A tryptophan at the very end of the chain is the most distinctive residue of this site on small ribosomal subunit protein uS7 from Acidobacterium capsulatum. The binder is a 90-residue minibinder. All structures and outcomes here are computed rather than measured, with each effect resting on a model's assessment of the predicted interface.

Target sequence: MPRKGHIAKREVAPDPVYGSTLVTKFVNSMMWGGKKSTAQGIFYSAMTNLEQKGGDEAIKLFKKAVENCKPLLEVKTRRVGGANYQVPVEVNPERRTSLAIRWLVSYGRARGEKGMIEKLTNELLDAANGRGAAMKKKEDVHRMAEANKAFAHYRW

Starting binder sequence: GIKEVIKELEELLNDDELIKEFSAMDIKTLLKFAMDQAKKAISDISSQDQREEVKAKFMQLMNFLFMKDMKGTKEILRELISYLKEILSQ

Predicted starting complex, target first:
């Protein structure tokens, strides 16, 4: 039992279809204007399409898509000796999940397909296969972190 | 030296199409550009605090270019040019 005010982690219920807390977190991030039933409808329809197109269990493809988009490093501004440096830092596991979900939802939404169901299906399928805009964002975040590391270690 | 770096930065600041060309470059090319320009500038700077500030600003420039952030790019270019000119005038 967590102690009040000491270790207070948010726990979400598993989703009713796959029994997955990750699914619940994803659906929660899709709720624009507080419309959970609309977000659920879109998500579960996309999962049906994902299974059909992907040739594997939807939940496996979904988890793989999220895992592939999790960044290990990101850049944070740190004040060092009066200068504002961009410093690569390790991303904690909870934030890795949050970022991956955020990018899949936002880049899925930005796709050109006709409706959100197709947009999300195709972004998840692409991410599961190591492609797509969410994956590109994750890769770019890593490349920037490595470049900032190289800059900091350059012999000046 | 500092004067040459200021001229290069002013050319970039004043040409939106050039900024777009730089933002289309890969991160390794941007890293080399930022390091080369920083090295040229700090070769004329003896103050360690000023050298660190110039390096930090070039790091920010690299990041804004890579992110394709036109507004951030112009802001950091103005800050960097102003800072380098201030160093020249002391």

On the target, the terminal W156 and nearby Y154 follow a helix bearing D140, R143, M144, A147, N148 and F151. A strand contributes A83, N84, Y85 and Q86. The starting binder, which is the initial lead, covers these surfaces with its third and fourth helices. Edits always refer to the binder.

Candidate 1, I27M+E53M, is predicted to bind better than the starting design. In helix 3, M27 keeps isoleucine's contacts with target R143 and A147 and also reaches M144. In helix 4, E53 only grazed target G82 and A83, whereas M53 rests against A83. Binder K55 gains contact with target F151, although E52 and M59 lose their hold on target Y85. Added nonpolar contact plausibly outweighs these losses, and both edits are carried forward.

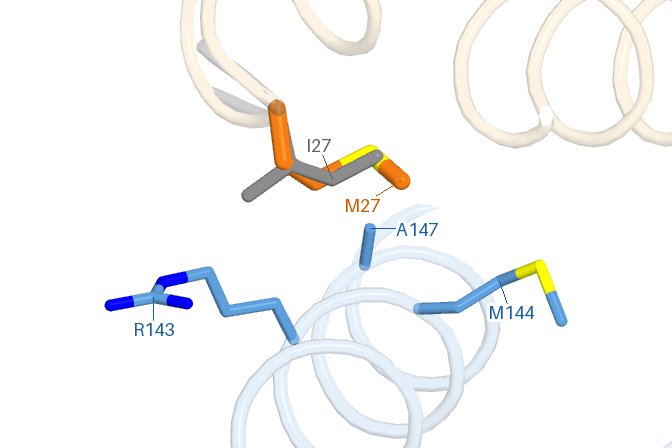
I27M is shown with R143, M144 and A147; in close-ups, the old side chain is gray, the new one orange and the target's residues blue. Dashes in these pictures mark polar contacts in a single prediction; the text counts only contacts that most of the models share.

Candidate 2, M35I+M62D+M67W, is predicted to bind far worse than the current lead, and the model cannot place it reliably. The replaced methionines cover much of the site: M35 meets target F151, Y154 and W156, M62 meets A147 and N148, and M67 meets M144. Burying aspartate's charge against A147 could be costly, but the edits cannot be separated.

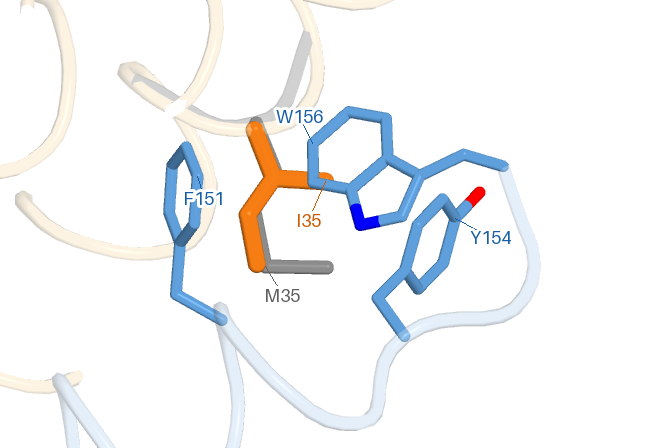
M35I is overlaid on the earlier design's pose, with target F151, Y154 and W156.

With A34G+M62T, candidate 3 has much weaker predicted binding and no dependable pose. In the lead, binder A34 only brushes target F151, while M62 lies against A147 and N148. Glycine may loosen helix 3, and the short, branched threonine may leave unfilled the space that methionine occupies.

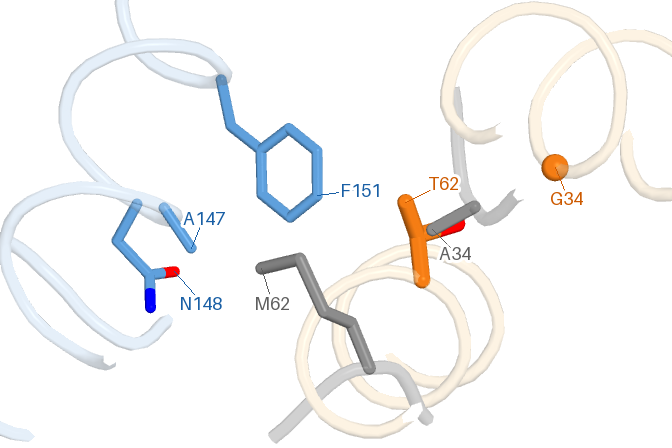
M62T and A34G are shown with target A147, N148 and F151.

The edits in candidate 4, N63S+F66Y, are predicted to destabilize the complex severely, leaving its arrangement uncertain. Binder N63 normally touches target M144 and hydrogen-bonds to N148, and F66 sits against D140, R143 and M144. Serine shortens the polar side chain, while tyrosine adds a hydroxyl that may not fit.

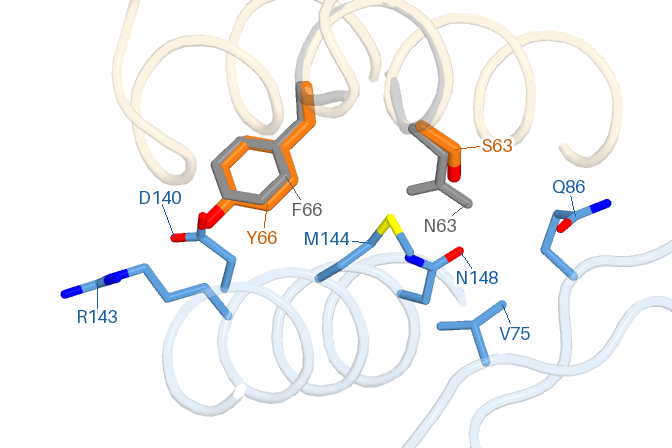
F66Y and N63S are overlaid on the earlier design's pose, with target V75, Q86, D140, R143, M144 and N148.

Candidate 5, E52D+N63S, is predicted to bind worse. Binder position 52 skims target Y85 with either acid. S63 still touches M144 but hydrogen-bonds to Q86 instead of N148. Binder M59 gains A147, yet M59 and Q60 lose their packing against Q86, and M62 loses N148. The new bond apparently does not compensate. Because serine allows a defined pose here, F66Y probably contributed to the larger drop in candidate 4.

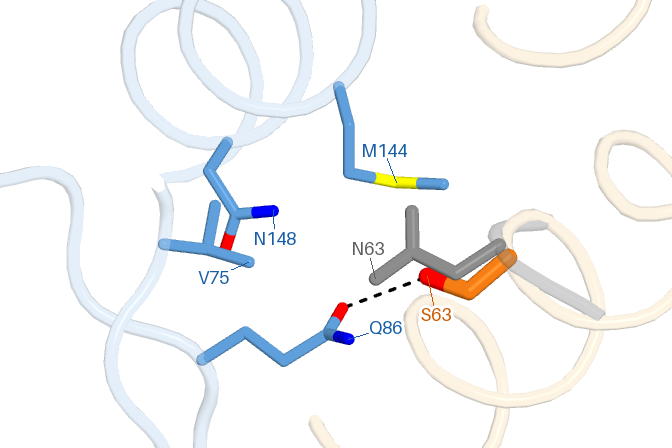
N63S is shown with target V75, Q86, M144 and N148.

For candidate 6, L31Q+A34G, predicted binding is far weaker, and no trustworthy pose emerges. Binder L31 lies against target A147 and F151, a nonpolar patch that probably suits an amide poorly. A34G also appeared in candidate 3, however, so the glycine could be responsible in both cases.

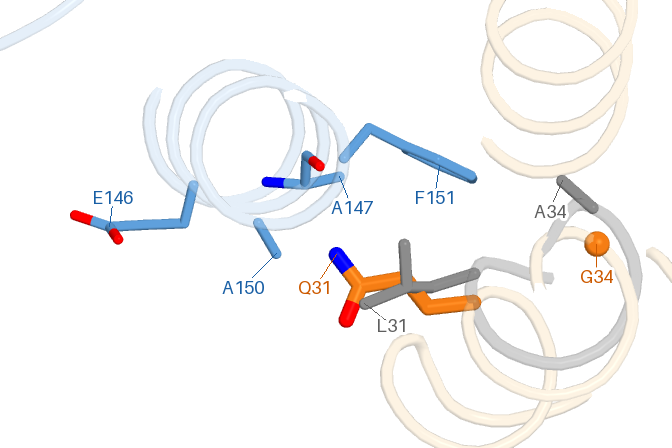
L31Q and A34G are shown with target E146, A147, A150 and F151.

Candidate 7, A38W+M59W, is predicted to destabilize the complex greatly. W38 touches target W156, as alanine did. M59 lay among target Q86, N148, F151 and A152, whereas W59 meets Y85 and F151 and hydrogen-bonds to N148. The binder shifts: M27 leaves R143 and M144 for F151, and L31 leaves A147 for Y154 and W156. The added rings appear too bulky for the original fit.

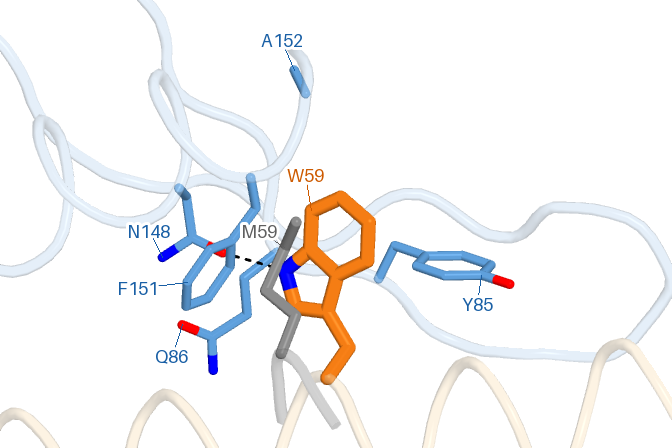
M59W is shown with target Y85, Q86, N148, F151 and A152.

Candidate 8, M27N+K55Q+M62D, is predicted to bind much worse and cannot be positioned with confidence. The edits replace binder side chains that cover target R143, M144 and A147 (M27), F151 and W156 (K55), and A147 and N148 (M62). Each replacement offers less nonpolar surface, a likely shared cause.

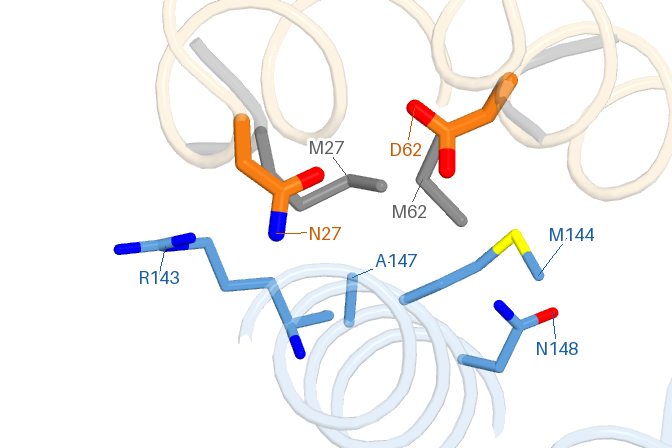
M27N and M62D are overlaid on the earlier design's pose, with target R143, M144, A147 and N148.

With M35I+M59Q, candidate 9 has stronger predicted binding. I35 preserves the contacts with target F151, Y154 and W156. Q59 still lies against Q86, N148 and F151, and adds hydrogen bonds to the Q86 backbone and to N148. An amide with roughly methionine's reach seems well suited to bridging the target's strand and helix. Binder K39 also gains contact with W156, and E52 regains a hydrogen bond to Y85. Both edits join the lead, and the result suggests that M35I was not the main problem in candidate 2.

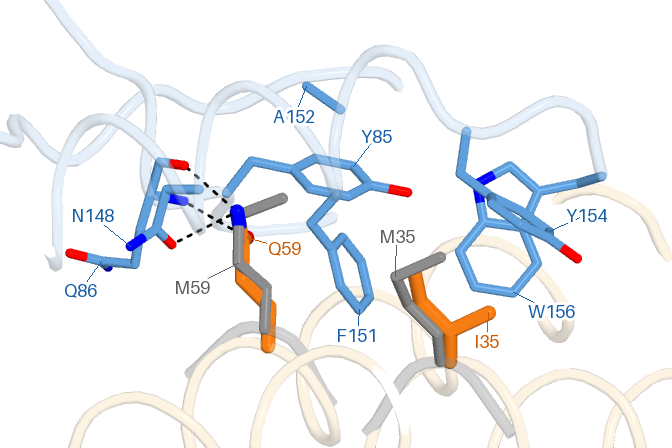
M59Q and M35I are shown with target Y85, Q86, N148, F151, A152, Y154 and W156.

Candidate 10, M27P+M62Y, is predicted to bind far worse than the current lead, with no reliable placement. Binder M27 contacts target R143 and A147 in that lead, and M62 fits against A147, N148 and F151. Proline may distort helix 3, and a rigid tyrosine ring may crowd a space that flexible methionine can follow.

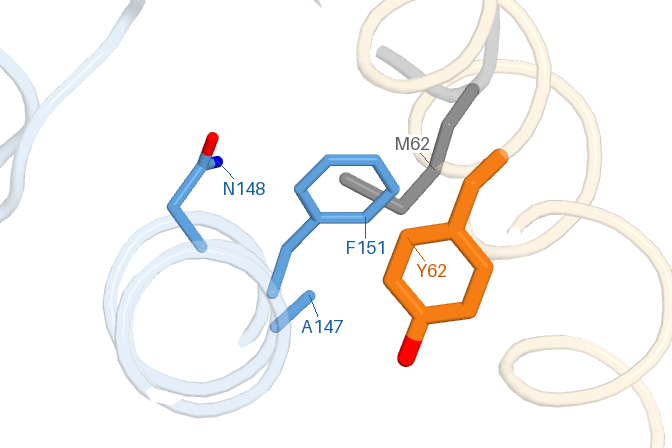
M62Y is shown with target A147, N148 and F151.

Predicted binding is also much weaker for candidate 11, A38Y+A56V. Y38 remains against target W156, and V56 adds N84 to alanine's contact with Y85. Binder E52 now packs against Y85, but I35 loses W156 and K39 loses a hydrogen bond to target Y154. As in candidate 7, a large ring at position 38 may crowd the target's tail, though each case includes another edit.

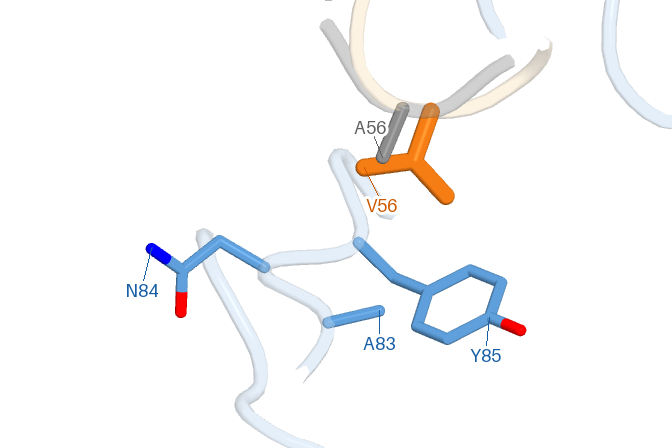
A56V is shown with target A83, N84 and Y85.

Candidate 12, Q37L+M67E, leaves predicted binding essentially unchanged and is not retained. Binder position 37 has no persistent contact with the target in either form. E67 touches target M144 as methionine did, perhaps through its methylene groups, which suggests that this position tolerates a charge.

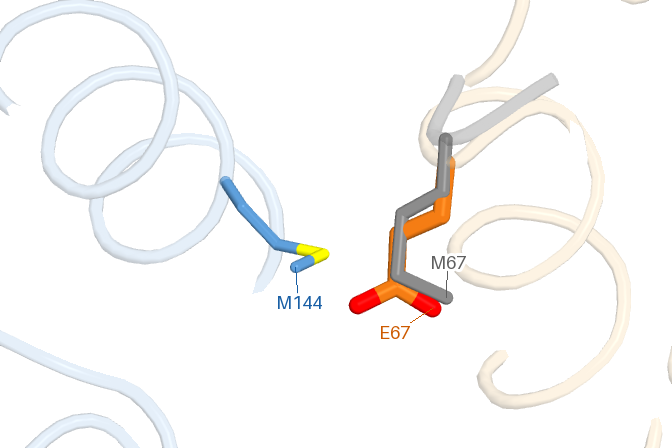
M67E is shown with target M144.

Candidate 13, I42V+E52M, is predicted to bind about as well as the current lead, which stays in place. The shorter V42 retains only a glancing contact with target W156, and binder K55 loses F151. M52 exchanges glutamate's hydrogen bond to target Y85 for nonpolar packing on the same residue. These changes may each be minor, or they may offset one another.

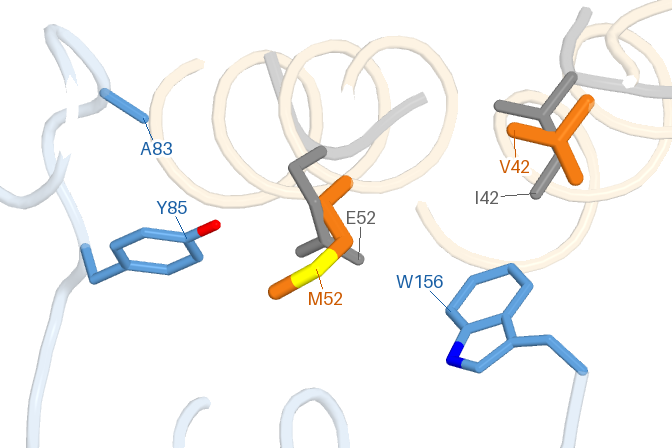
E52M and I42V are shown with target A83, Y85 and W156.

In candidate 14, L9A+A38V+I42F is predicted to stabilize the complex. Position 9, in binder helix 1, makes no lasting target contact before or after. V38 and F42 both meet target W156, as their smaller predecessors did, and binder A34 settles against F151. Modest growth at position 38 and an aromatic ring at 42 may enclose the tryptophan more fully. No edit is isolated, and all three are carried forward.

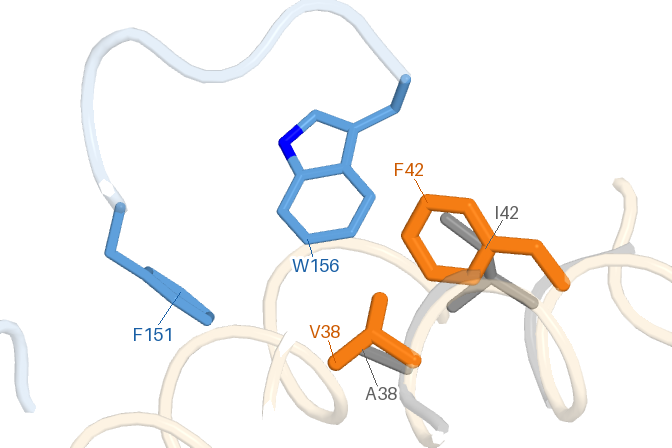
A38V and I42F are shown with target F151 and W156.

Candidate 15, I35M+K55P, is predicted to bind worse. The restored M35 touches target F151, Y154 and W156 just as isoleucine does, and P55 keeps lysine's contacts with F151 and W156. Elsewhere, binder A34 loses F151 and E52 loses its hydrogen bond to Y85. Proline lacks a backbone hydrogen-bond donor and may disturb helix 4, although the reversion could also contribute.

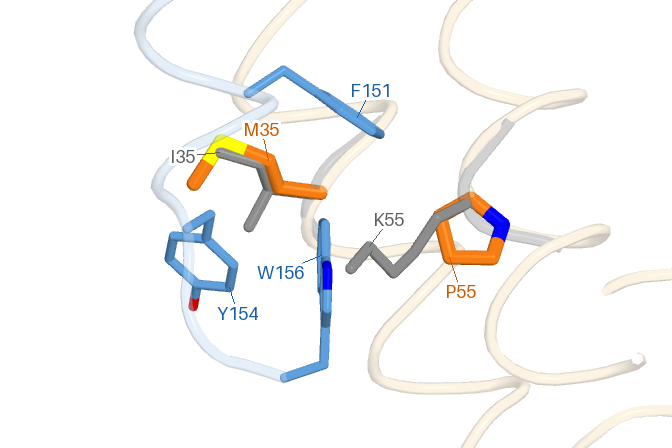
I35M and K55P are shown with target F151, Y154 and W156.

For candidate 16, M27F+Q59N, predicted binding is weaker. F27 keeps target R143 and M144 but misses A147. The shorter N59 preserves the hydrogen bonds to the Q86 backbone and N148, while its packing moves from Q86 to Y85. Binder K55 loses F151 and F66 trades D140 for A147, while Q60 gains N84 and N63 gains Q86. Keeping the hydrogen bonds appears insufficient when the surrounding fit changes.

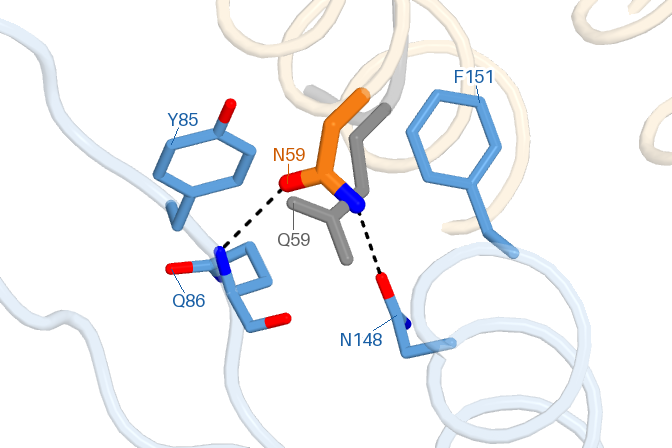
Q59N is shown with target Y85, Q86, N148 and F151.

The best design overall is candidate 14, which carries L9A+I27M+M35I+A38V+I42F+E53M+M59Q. It is predicted to bind far better than the starting design, and its interface is modelled with confidence.

Final binder sequence: GIKEVIKEAEELLNDDELIKEFSAMDMKTLLKFAIDQVKKAFSDISSQDQREMVKAKFQQLMNFLFMKDMKGTKEILRELISYLKEILSQ

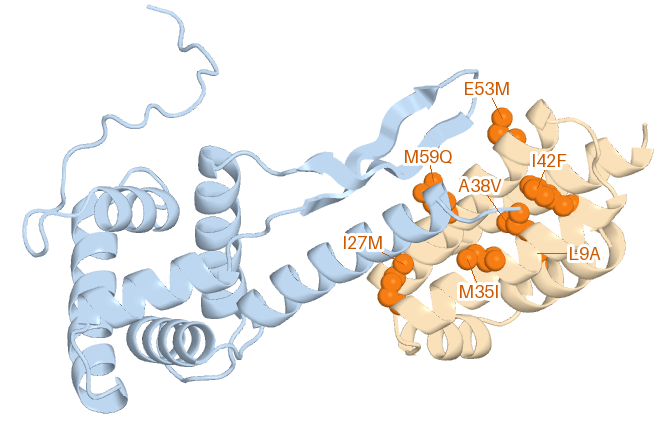
The final complex is shown with the target in pale blue, the binder in pale orange and side chains that differ from the start as orange spheres.

The predictions favor a binder that surrounds target F151, Y154 and W156 with closely fitted, largely nonpolar side chains. These are L31, A34, I35, V38 and F42, supported by the long lysines K39 and K55. Along the target helix from D140 to N148, they favor flexible methionines at binder positions 27 and 62 and phenylalanine at 66. Polar contacts matter where the target's strand meets that helix: binder Q59 bridges the Q86 backbone and N148, and N63 also bonds to N148. Against the strand, binder M53 covers A83 and A56 meets Y85, while positions 37, 52 and 67 appear more permissive.

The predictions argue against large rings at binder positions 38, 59 and 62, shorter polar residues at 27, 59, 62 and 63, added polarity at 31 and 66, and glycine or proline in the contacting helices. Because every candidate combines edits, these preferences are inferences rather than isolated effects.